The binder covers a largely helical face of an HNH endonuclease from Ktedonobacter, together with a neighbouring loop and the edge of a strand. Aromatic and aliphatic side chains fill the middle of this surface, and charged ones line its rim. The binder is a 63-residue miniprotein with three helices. All structures and binding effects here are predictions from computer-built interfaces, and none is measured.

Target sequence: MPYKDKEKAKEYQKEYQKGWYQRHKDEVIERKKQRQQDIHNWFRRYKSTLYCMDCGISHPAVLQFHHRSRADKSFTISSIVSRATSVKQITNEIKKCDVLCVNCHAKRHWRETHGSDSWEELLPSKEE

Starting binder: DPDYFFEIFPEIFAAFLERMFDRSGPDGVRALLRRARSLPPDGDPEVYDLMEAAALDVLRRRA

Backbone model:
Amino acid sequence: MPYKDKEKAKEYQKEYQKGWYQRHKDEVIERKKQRQQDIHNWFRRYKSTLYCMDCGISHPAVLQFHHRSRADKSFTISSIVSRATSVKQITNEIKKCDVLCVNCHAKRHWRETHGSDSWEELLPSKEE
Amino acid sequence: DPDYFFEIFPEIFAAFLERMFDRSGPDGVRALLRRARSLPPDGDPEVYDLMEAAALDVLRRRA
């Protein structure tokens, strides 16, 4: 009857864990909240050290993380920061990104779409 | 663990500087080095020391 003993032990462990959670629910919730706050604080602190890789502007309000390849993207950075249980999960995703300000990101997109930085020949003529 | 900022920061910041060098060459990293040395009054000197050390290491290895 080893199978029956193993199934009975597995069921007891399930019930024990369920009872443990009910007894410690507030403590578990508080640790989770504190960990999320600590992760957010880590991310804000890290982001404040960064610069736009193209122009060097350093204000965090205009800096964005942009994945180098869409195929390698698992999460947006804002999404992984909100759901991560460790900073390592965040740094693994950040390593897939370049840091660009909003202006340089728009210029990079233009170059990738149009093949060059040139744009003046695309301007419409002045009209009446 | 957020208590490990100084244990985690050097690795991820070094990866950032490697990409900066790839995109902008040594001049991009030299610009960051100058900013690391311009510690503002409300800046954390330990973080700025780590930024400077990382920039010097990249320049020594790659420039």
């Amino acid at each position: 009857m080893p199978y029956k003993d193993k199934e009975k032990a597995k069921e007891y462990q399930k019930e024990y864990q369920k009872g443990w959670y009910q007894r410690h629910k507030d403590e578990v919730i508080e640790r989770k909240k504190q960990r999320q706050q600590d992760i957010h604080n880590w991310f804000r602190r890290y982001k404040s050290t960064l610069y736009c890789m193209d122009c060097g502007i350093s204000h965090p309000a205009v800096l964005q993380f942009h994945h180098r390849s869409r195929a390698d993207k698992s999460f947006t950075i804002s999404s992984i920061v909100s759901r991560a249980t460790s900073v390592k999960q965040i740094t693994n995703e950040i390593k897939k990104c370049d840091v660009l300000c909003v202006n340089c990101h728009a210029k990079r997109h233009w170059r990738e779409t149009h093949g060059s930085d040139s744009w003046e020949e695309l301007l419409p003529s002045k009209e009446e | 663990d957020p208590d490990y900022f100084f244990e985690i920061f050097p690795e991820i910041f070094a990866a950032f500087l490697e990409r900066m060098f790839d995109r902008s060459g040594p001049d991009g990293v030299r610009a960051l080095l100058r900013r690391a040395r311009s510690l503002p009054p409300d800046g954390d000197p330990e973080v700025y020391d780590l930024m400077e050390a990382a920039a010097l290491d990249v320049l020594r290895r790659r420039a």

Each mutant is compared with the baseline, the best design up to that point. Mutations are always in the binder.

## Mutant 1: F13E

What happens when F13E puts an acid in the middle of helix 1?

Result: The modelled interface deteriorates sharply. Phe13 rests against the target's Tyr46, Thr49 and Leu50, whereas the mutant has no reliable docking position. Burying a charge among these uncharged side chains probably costs too much.

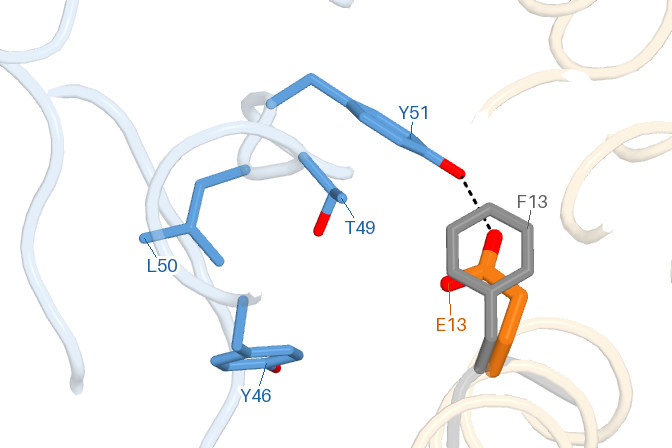
F13E near target Tyr46, Thr49, Leu50 and Tyr51, with the old side chain gray, the new one orange and the target blue, as in all close-ups. Each close-up shows one of several predicted models, with close polar atoms joined by dashes; some don't hold up in repeat predictions, and the text doesn't count them.

## Mutant 2: V47T

In helix 3, V47T swaps a methyl for a hydroxyl. Does it matter?

Result: The mutant comes out far behind in the prediction. Val47 only grazes the target's Arg45 and Thr49, yet with threonine the model cannot place the binder with confidence. Such light contact explains little, though added polarity may disturb the binder's own packing.

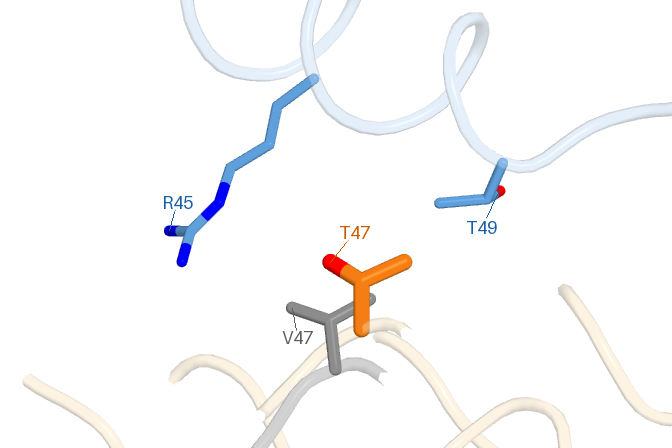
V47T, overlaid on the baseline pose, near target Arg45 and Thr49.

## Mutant 3: L39Q

How does L39Q, in the loop after helix 2, fare?

Result: The modelled interface improves greatly, and L39Q is carried into the baseline. Neither leucine nor glutamine keeps steady contact with the target, so the effect is presumably indirect. A polar side chain may suit this loop better.

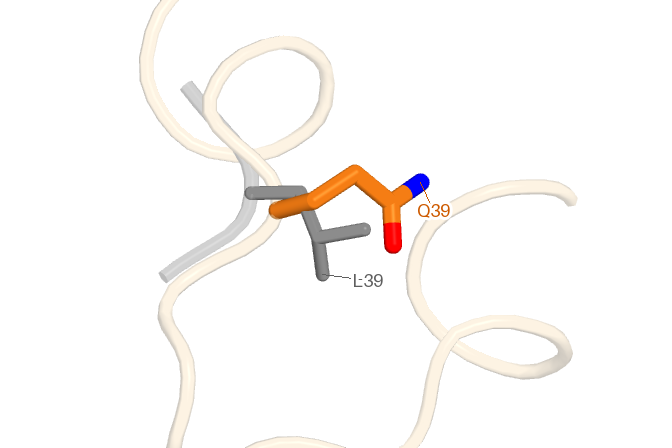
L39Q, with no target residue near enough to draw.

## Mutant 4: F9Y

What does the extra hydroxyl of F9Y do in helix 1?

Result: It is predicted to weaken binding greatly. Phe9 lies against the target's Tyr46 and Thr49, and the tyrosine version has no dependable pose. The ring is still there, which suggests that the hydroxyl lacks either room or a hydrogen-bonding partner.

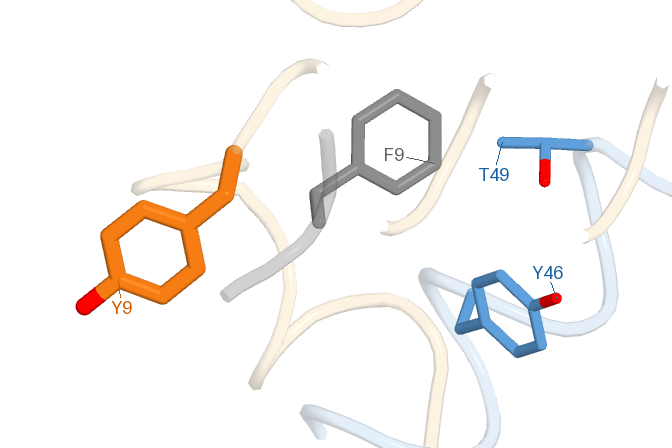
F9Y, overlaid on the baseline pose, near target Tyr46 and Thr49.

## Mutant 5: R35A

What follows when R35A trims a long side chain in helix 2?

Result: The modelled interaction gets much weaker. Arg35 leans on the target's Tyr51, and with alanine the docking becomes uncertain. Arginine can lay its long chain and flat, charged tip along an aromatic ring, support that a methyl group probably cannot replace.

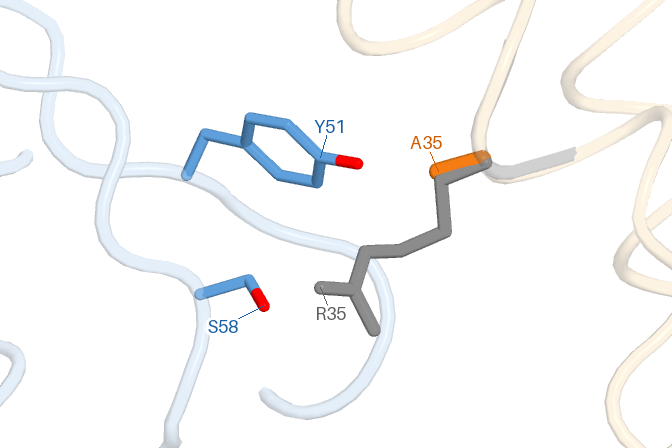
R35A, overlaid on the baseline pose, near target Tyr51 and Ser58.

## Mutant 6: M20V

How does the shorter, branched side chain of M20V do in helix 1?

Result: The prediction is essentially unchanged, and the baseline keeps methionine. Met20 sits against the target's Tyr51 and Met53, while valine only brushes Met53. That extra reach apparently contributes little.

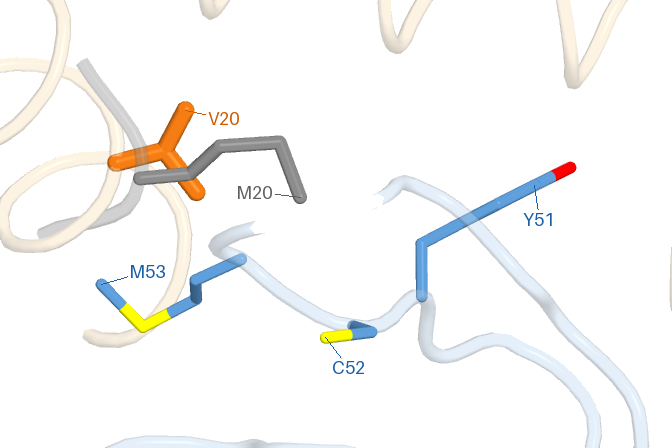
M20V near target Tyr51, Cys52 and Met53.

## Mutant 7: R35Y

Back in helix 2, what does R35Y do by supplying a ring?

Result: This mutant falls far behind in the prediction. Arginine's contact with the target's Tyr51 gives way to an unresolved binding arrangement. Since both alanine and tyrosine fare poorly, the position seems to need arginine's flexible reach or charge, and bulk alone is not enough.

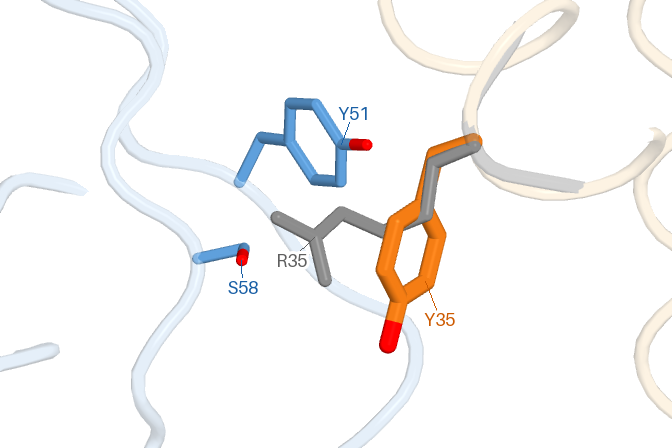
R35Y, overlaid on the baseline pose, near target Tyr51 and Ser58.

## Mutant 8: D3L

What if D3L makes the start of helix 1 more hydrophobic?

Result: The mutation is expected to hurt badly. Asp3 has no lasting contact with the target, yet the leucine mutant cannot be docked reliably, so contacts offer no explanation. Aspartate often stabilizes the first turn of a helix, and that help may be lost.

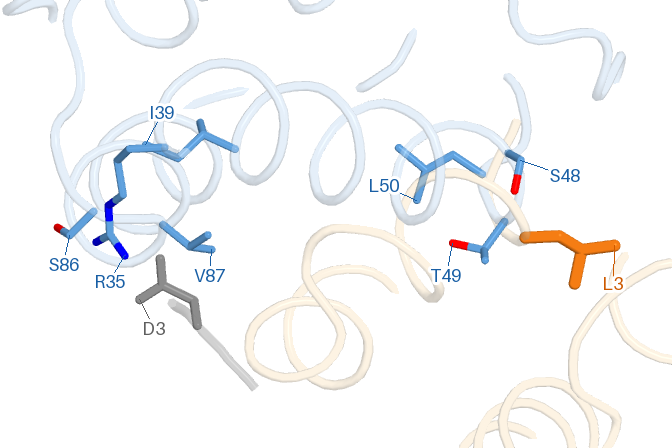
D3L, overlaid on the baseline pose, with target residues including Arg35, Ile39, Ser86 and Val87.

## Mutant 9: R19V

R19V removes a positive charge late in helix 1. What is the effect?

Result: The modelled interface deteriorates severely. Arg19 lies against the target's Met53 and Arg68 and forms a salt bridge with its Asp98, while the valine mutant has no settled pose. The bridge and packing appear to outweigh any repulsion from Arg68, although valine's poor fit in helices could also contribute.

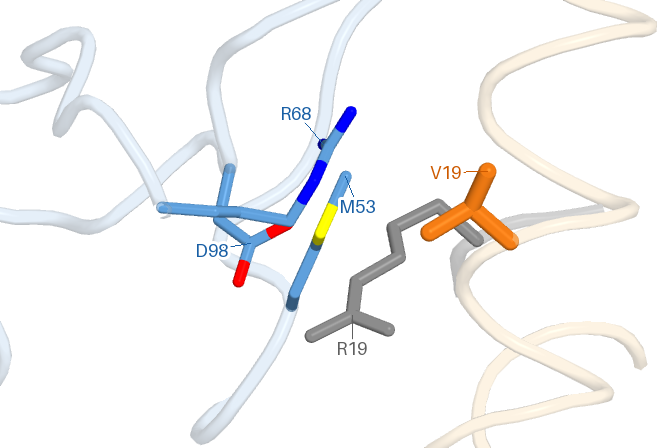
R19V, overlaid on the baseline pose, near target Met53, Arg68 and Asp98.

## Mutant 10: V47Q

How does helix 3 respond to the longer amide side chain of V47Q?

Result: The modelled interaction becomes far weaker. Valine's light touch on the target's Arg45 and Thr49 is again replaced by uncertain docking. Threonine and glutamine differ in shape but are both polar, hinting that this position needs a hydrophobic residue.

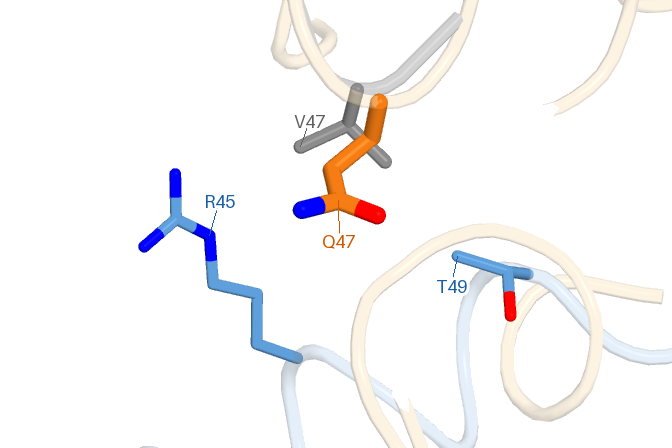
V47Q, overlaid on the baseline pose, near target Arg45 and Thr49.

## Mutant 11: I12H

What does I12H do by placing an imidazole ring in helix 1?

Result: It is predicted to weaken binding by a wide margin. Ile12 nestles among the target's Trp42, Tyr46, Thr91, Ile94 and Lys95, whereas histidine leaves the binder without a trustworthy placement. A flat, polar ring is probably a poor match for this largely hydrophobic pocket.

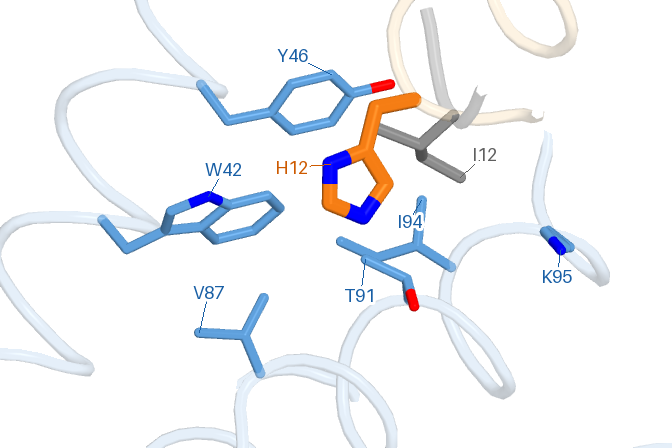
I12H, overlaid on the baseline pose, among target Trp42, Tyr46, Val87, Thr91, Ile94 and Lys95.

## Mutant 12: Y48F

What comes of Y48F, which removes a hydroxyl from helix 3?

Result: The mutant comes out far ahead in the prediction, and the baseline becomes L39Q/Y48F. Neither ring makes steady contact with the target. Elsewhere, the binder's Tyr4 gains a hydrogen bond to the backbone of target Val87. Phenylalanine may adjust the binder's internal packing and thereby the way helix 1 sits.

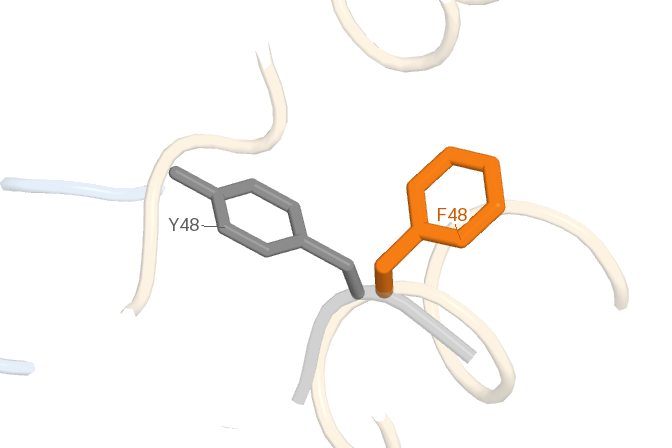
Y48F, with no target residue near enough to draw.

## Mutant 13: L32I

Does moving a side-chain branch with L32I matter in helix 2?

Result: The modelled interface holds about level, and leucine stays. Both residues rest on the target's Tyr51, so either hydrophobic shape seems to serve. The binder's Ser24 loses its hydrogen bond to the backbone of target Met53, with little apparent net cost.

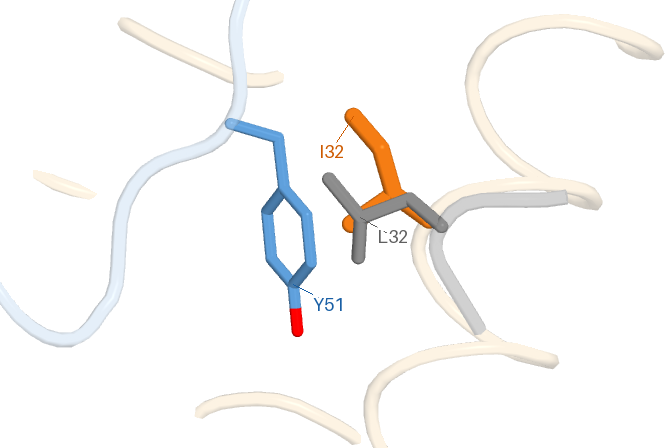
L32I beside target Tyr51.

## Mutant 14: D42W

What happens when D42W puts a large ring in the loop before helix 3?

Result: The mutation is expected to hurt. Asp42 forms a salt bridge with the target's Arg45, while tryptophan merely skims target Ser48. The binder's Pro41 also leaves target Thr49. A new hydrogen bond from the backbone of binder Ala36 to target Tyr51 apparently does not make up for these losses.

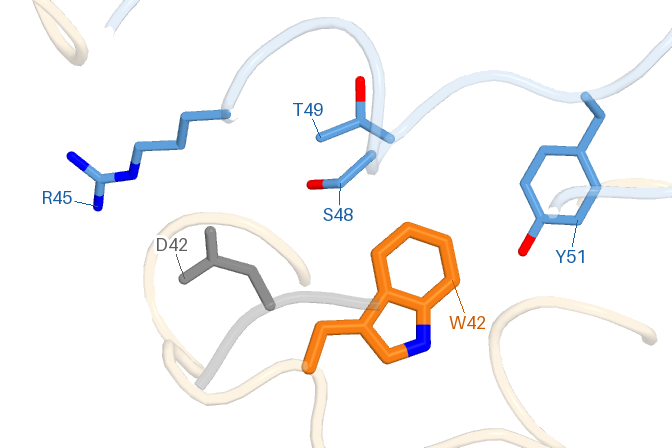
D42W near target Arg45, Ser48, Thr49 and Tyr51.

## Mutant 15: F5V

How does F5V, a smaller hydrophobic residue early in helix 1, compare?

Result: The modelled interaction gets much weaker. Phe5 fits against the target's Trp42, Arg45 and Tyr46, but valine only just reaches Trp42 and Arg45.

The rest of helix 1 seems to shift. Binder Phe9 trades target Thr49 for Trp42, and binder Glu11 gains a salt bridge to target Lys88 and packing against Lys95. The hydrogen bonds from binder Tyr4 to target Val87 and from the backbone of binder Ile12 to target Tyr46 disappear. The large ring probably holds this end of the helix in place.

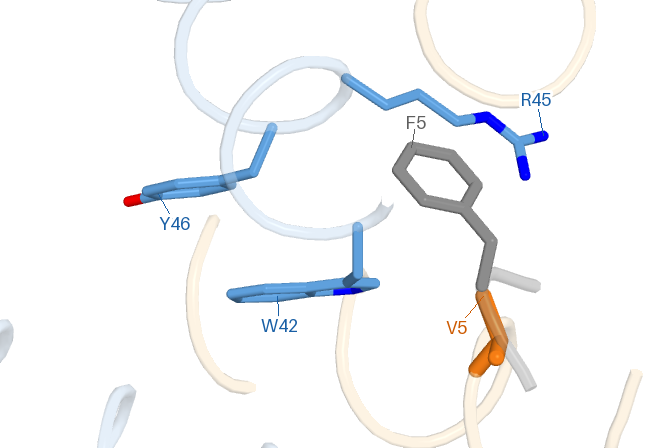
F5V near target Trp42, Arg45 and Tyr46.

## Mutant 16: I12T

I12T keeps a branched side chain in helix 1 but makes it smaller and polar. What follows?

Result: The modelled interface deteriorates heavily. Ile12 fills the pocket between the target's Trp42, Tyr46, Thr91, Ile94 and Lys95, and its backbone hydrogen-bonds to Tyr46. Threonine yields no reliable pose. Taken with histidine, this suggests that the pocket needs a well-fitting nonpolar side chain.

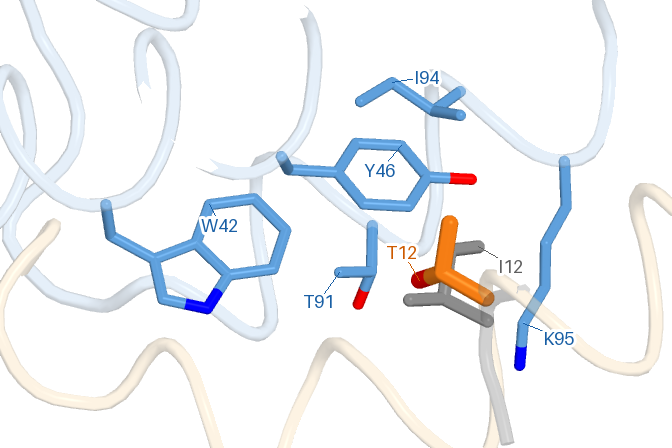
I12T, overlaid on the baseline pose, among target Trp42, Tyr46, Thr91, Ile94 and Lys95.

## Mutant 17: A36Y

What does the added bulk of A36Y do in helix 2?

Result: The mutant comes out behind in the prediction. Ala36 hardly meets the target's Tyr51, whereas tyrosine packs against it and hydrogen-bonds to the backbone of target Thr49. However, the binder's Phe5, Phe13 and Phe16 lose contact with target Tyr46, Thr49 and Tyr51, respectively. The new ring may wedge helix 1 away, costing more than it adds.

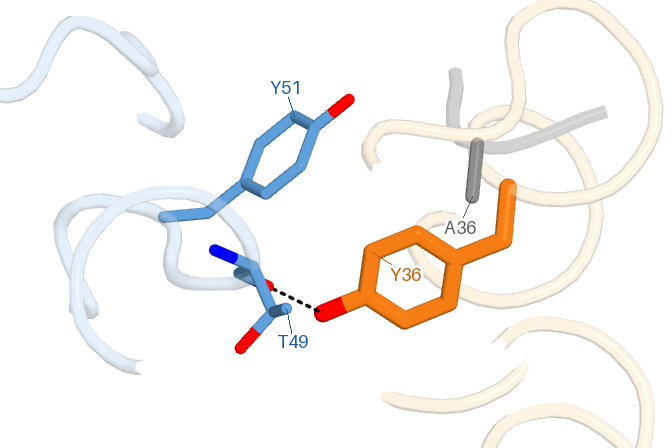
A36Y near target Thr49 and Tyr51.

## What the target wants

The best design is L39Q/Y48F, which has a confidently modelled interface and comes out far ahead of the start in the prediction.

Final binder: DPDYFFEIFPEIFAAFLERMFDRSGPDGVRALLRRARSQPPDGDPEVFDLMEAAALDVLRRRA

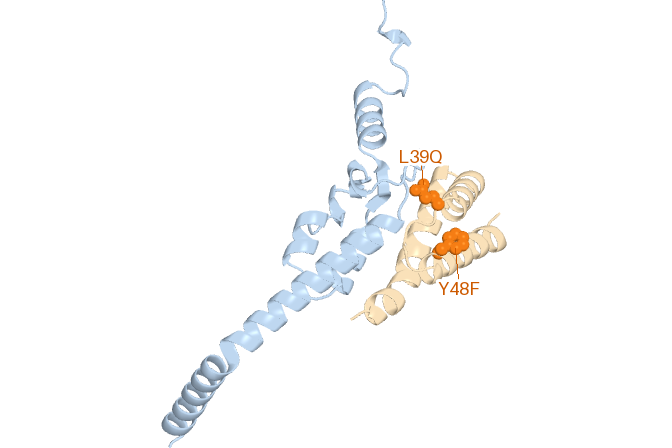
The final complex, with the target pale blue, the binder pale orange and the side chains changed by L39Q/Y48F as orange spheres.

The predictions favor a hydrophobic face on helix 1: phenylalanines at binder positions 5, 9 and 13 around the target's Tyr46, and isoleucine at 12 in the adjoining pocket. Binder Phe16 extends this face over target Leu50, Tyr51, Met53 and Val99, though it is untested.

At the rim, they favor binder Arg19 paired with target Asp98, binder Asp42 with target Arg45, and binder Arg35 against target Tyr51. Positions 20 and 32 each tolerate the other hydrophobic residue tried. With little or no direct contact, the binder's Asp3, Gln39, Val47 and Phe48 are also preferred, perhaps because they support its shape.

The predictions argue against polar groups or smaller side chains in the central hydrophobic patch, against giving up the salt bridges at 19 and 42, and against bulk that gains a local contact while loosening the phenylalanines of helix 1.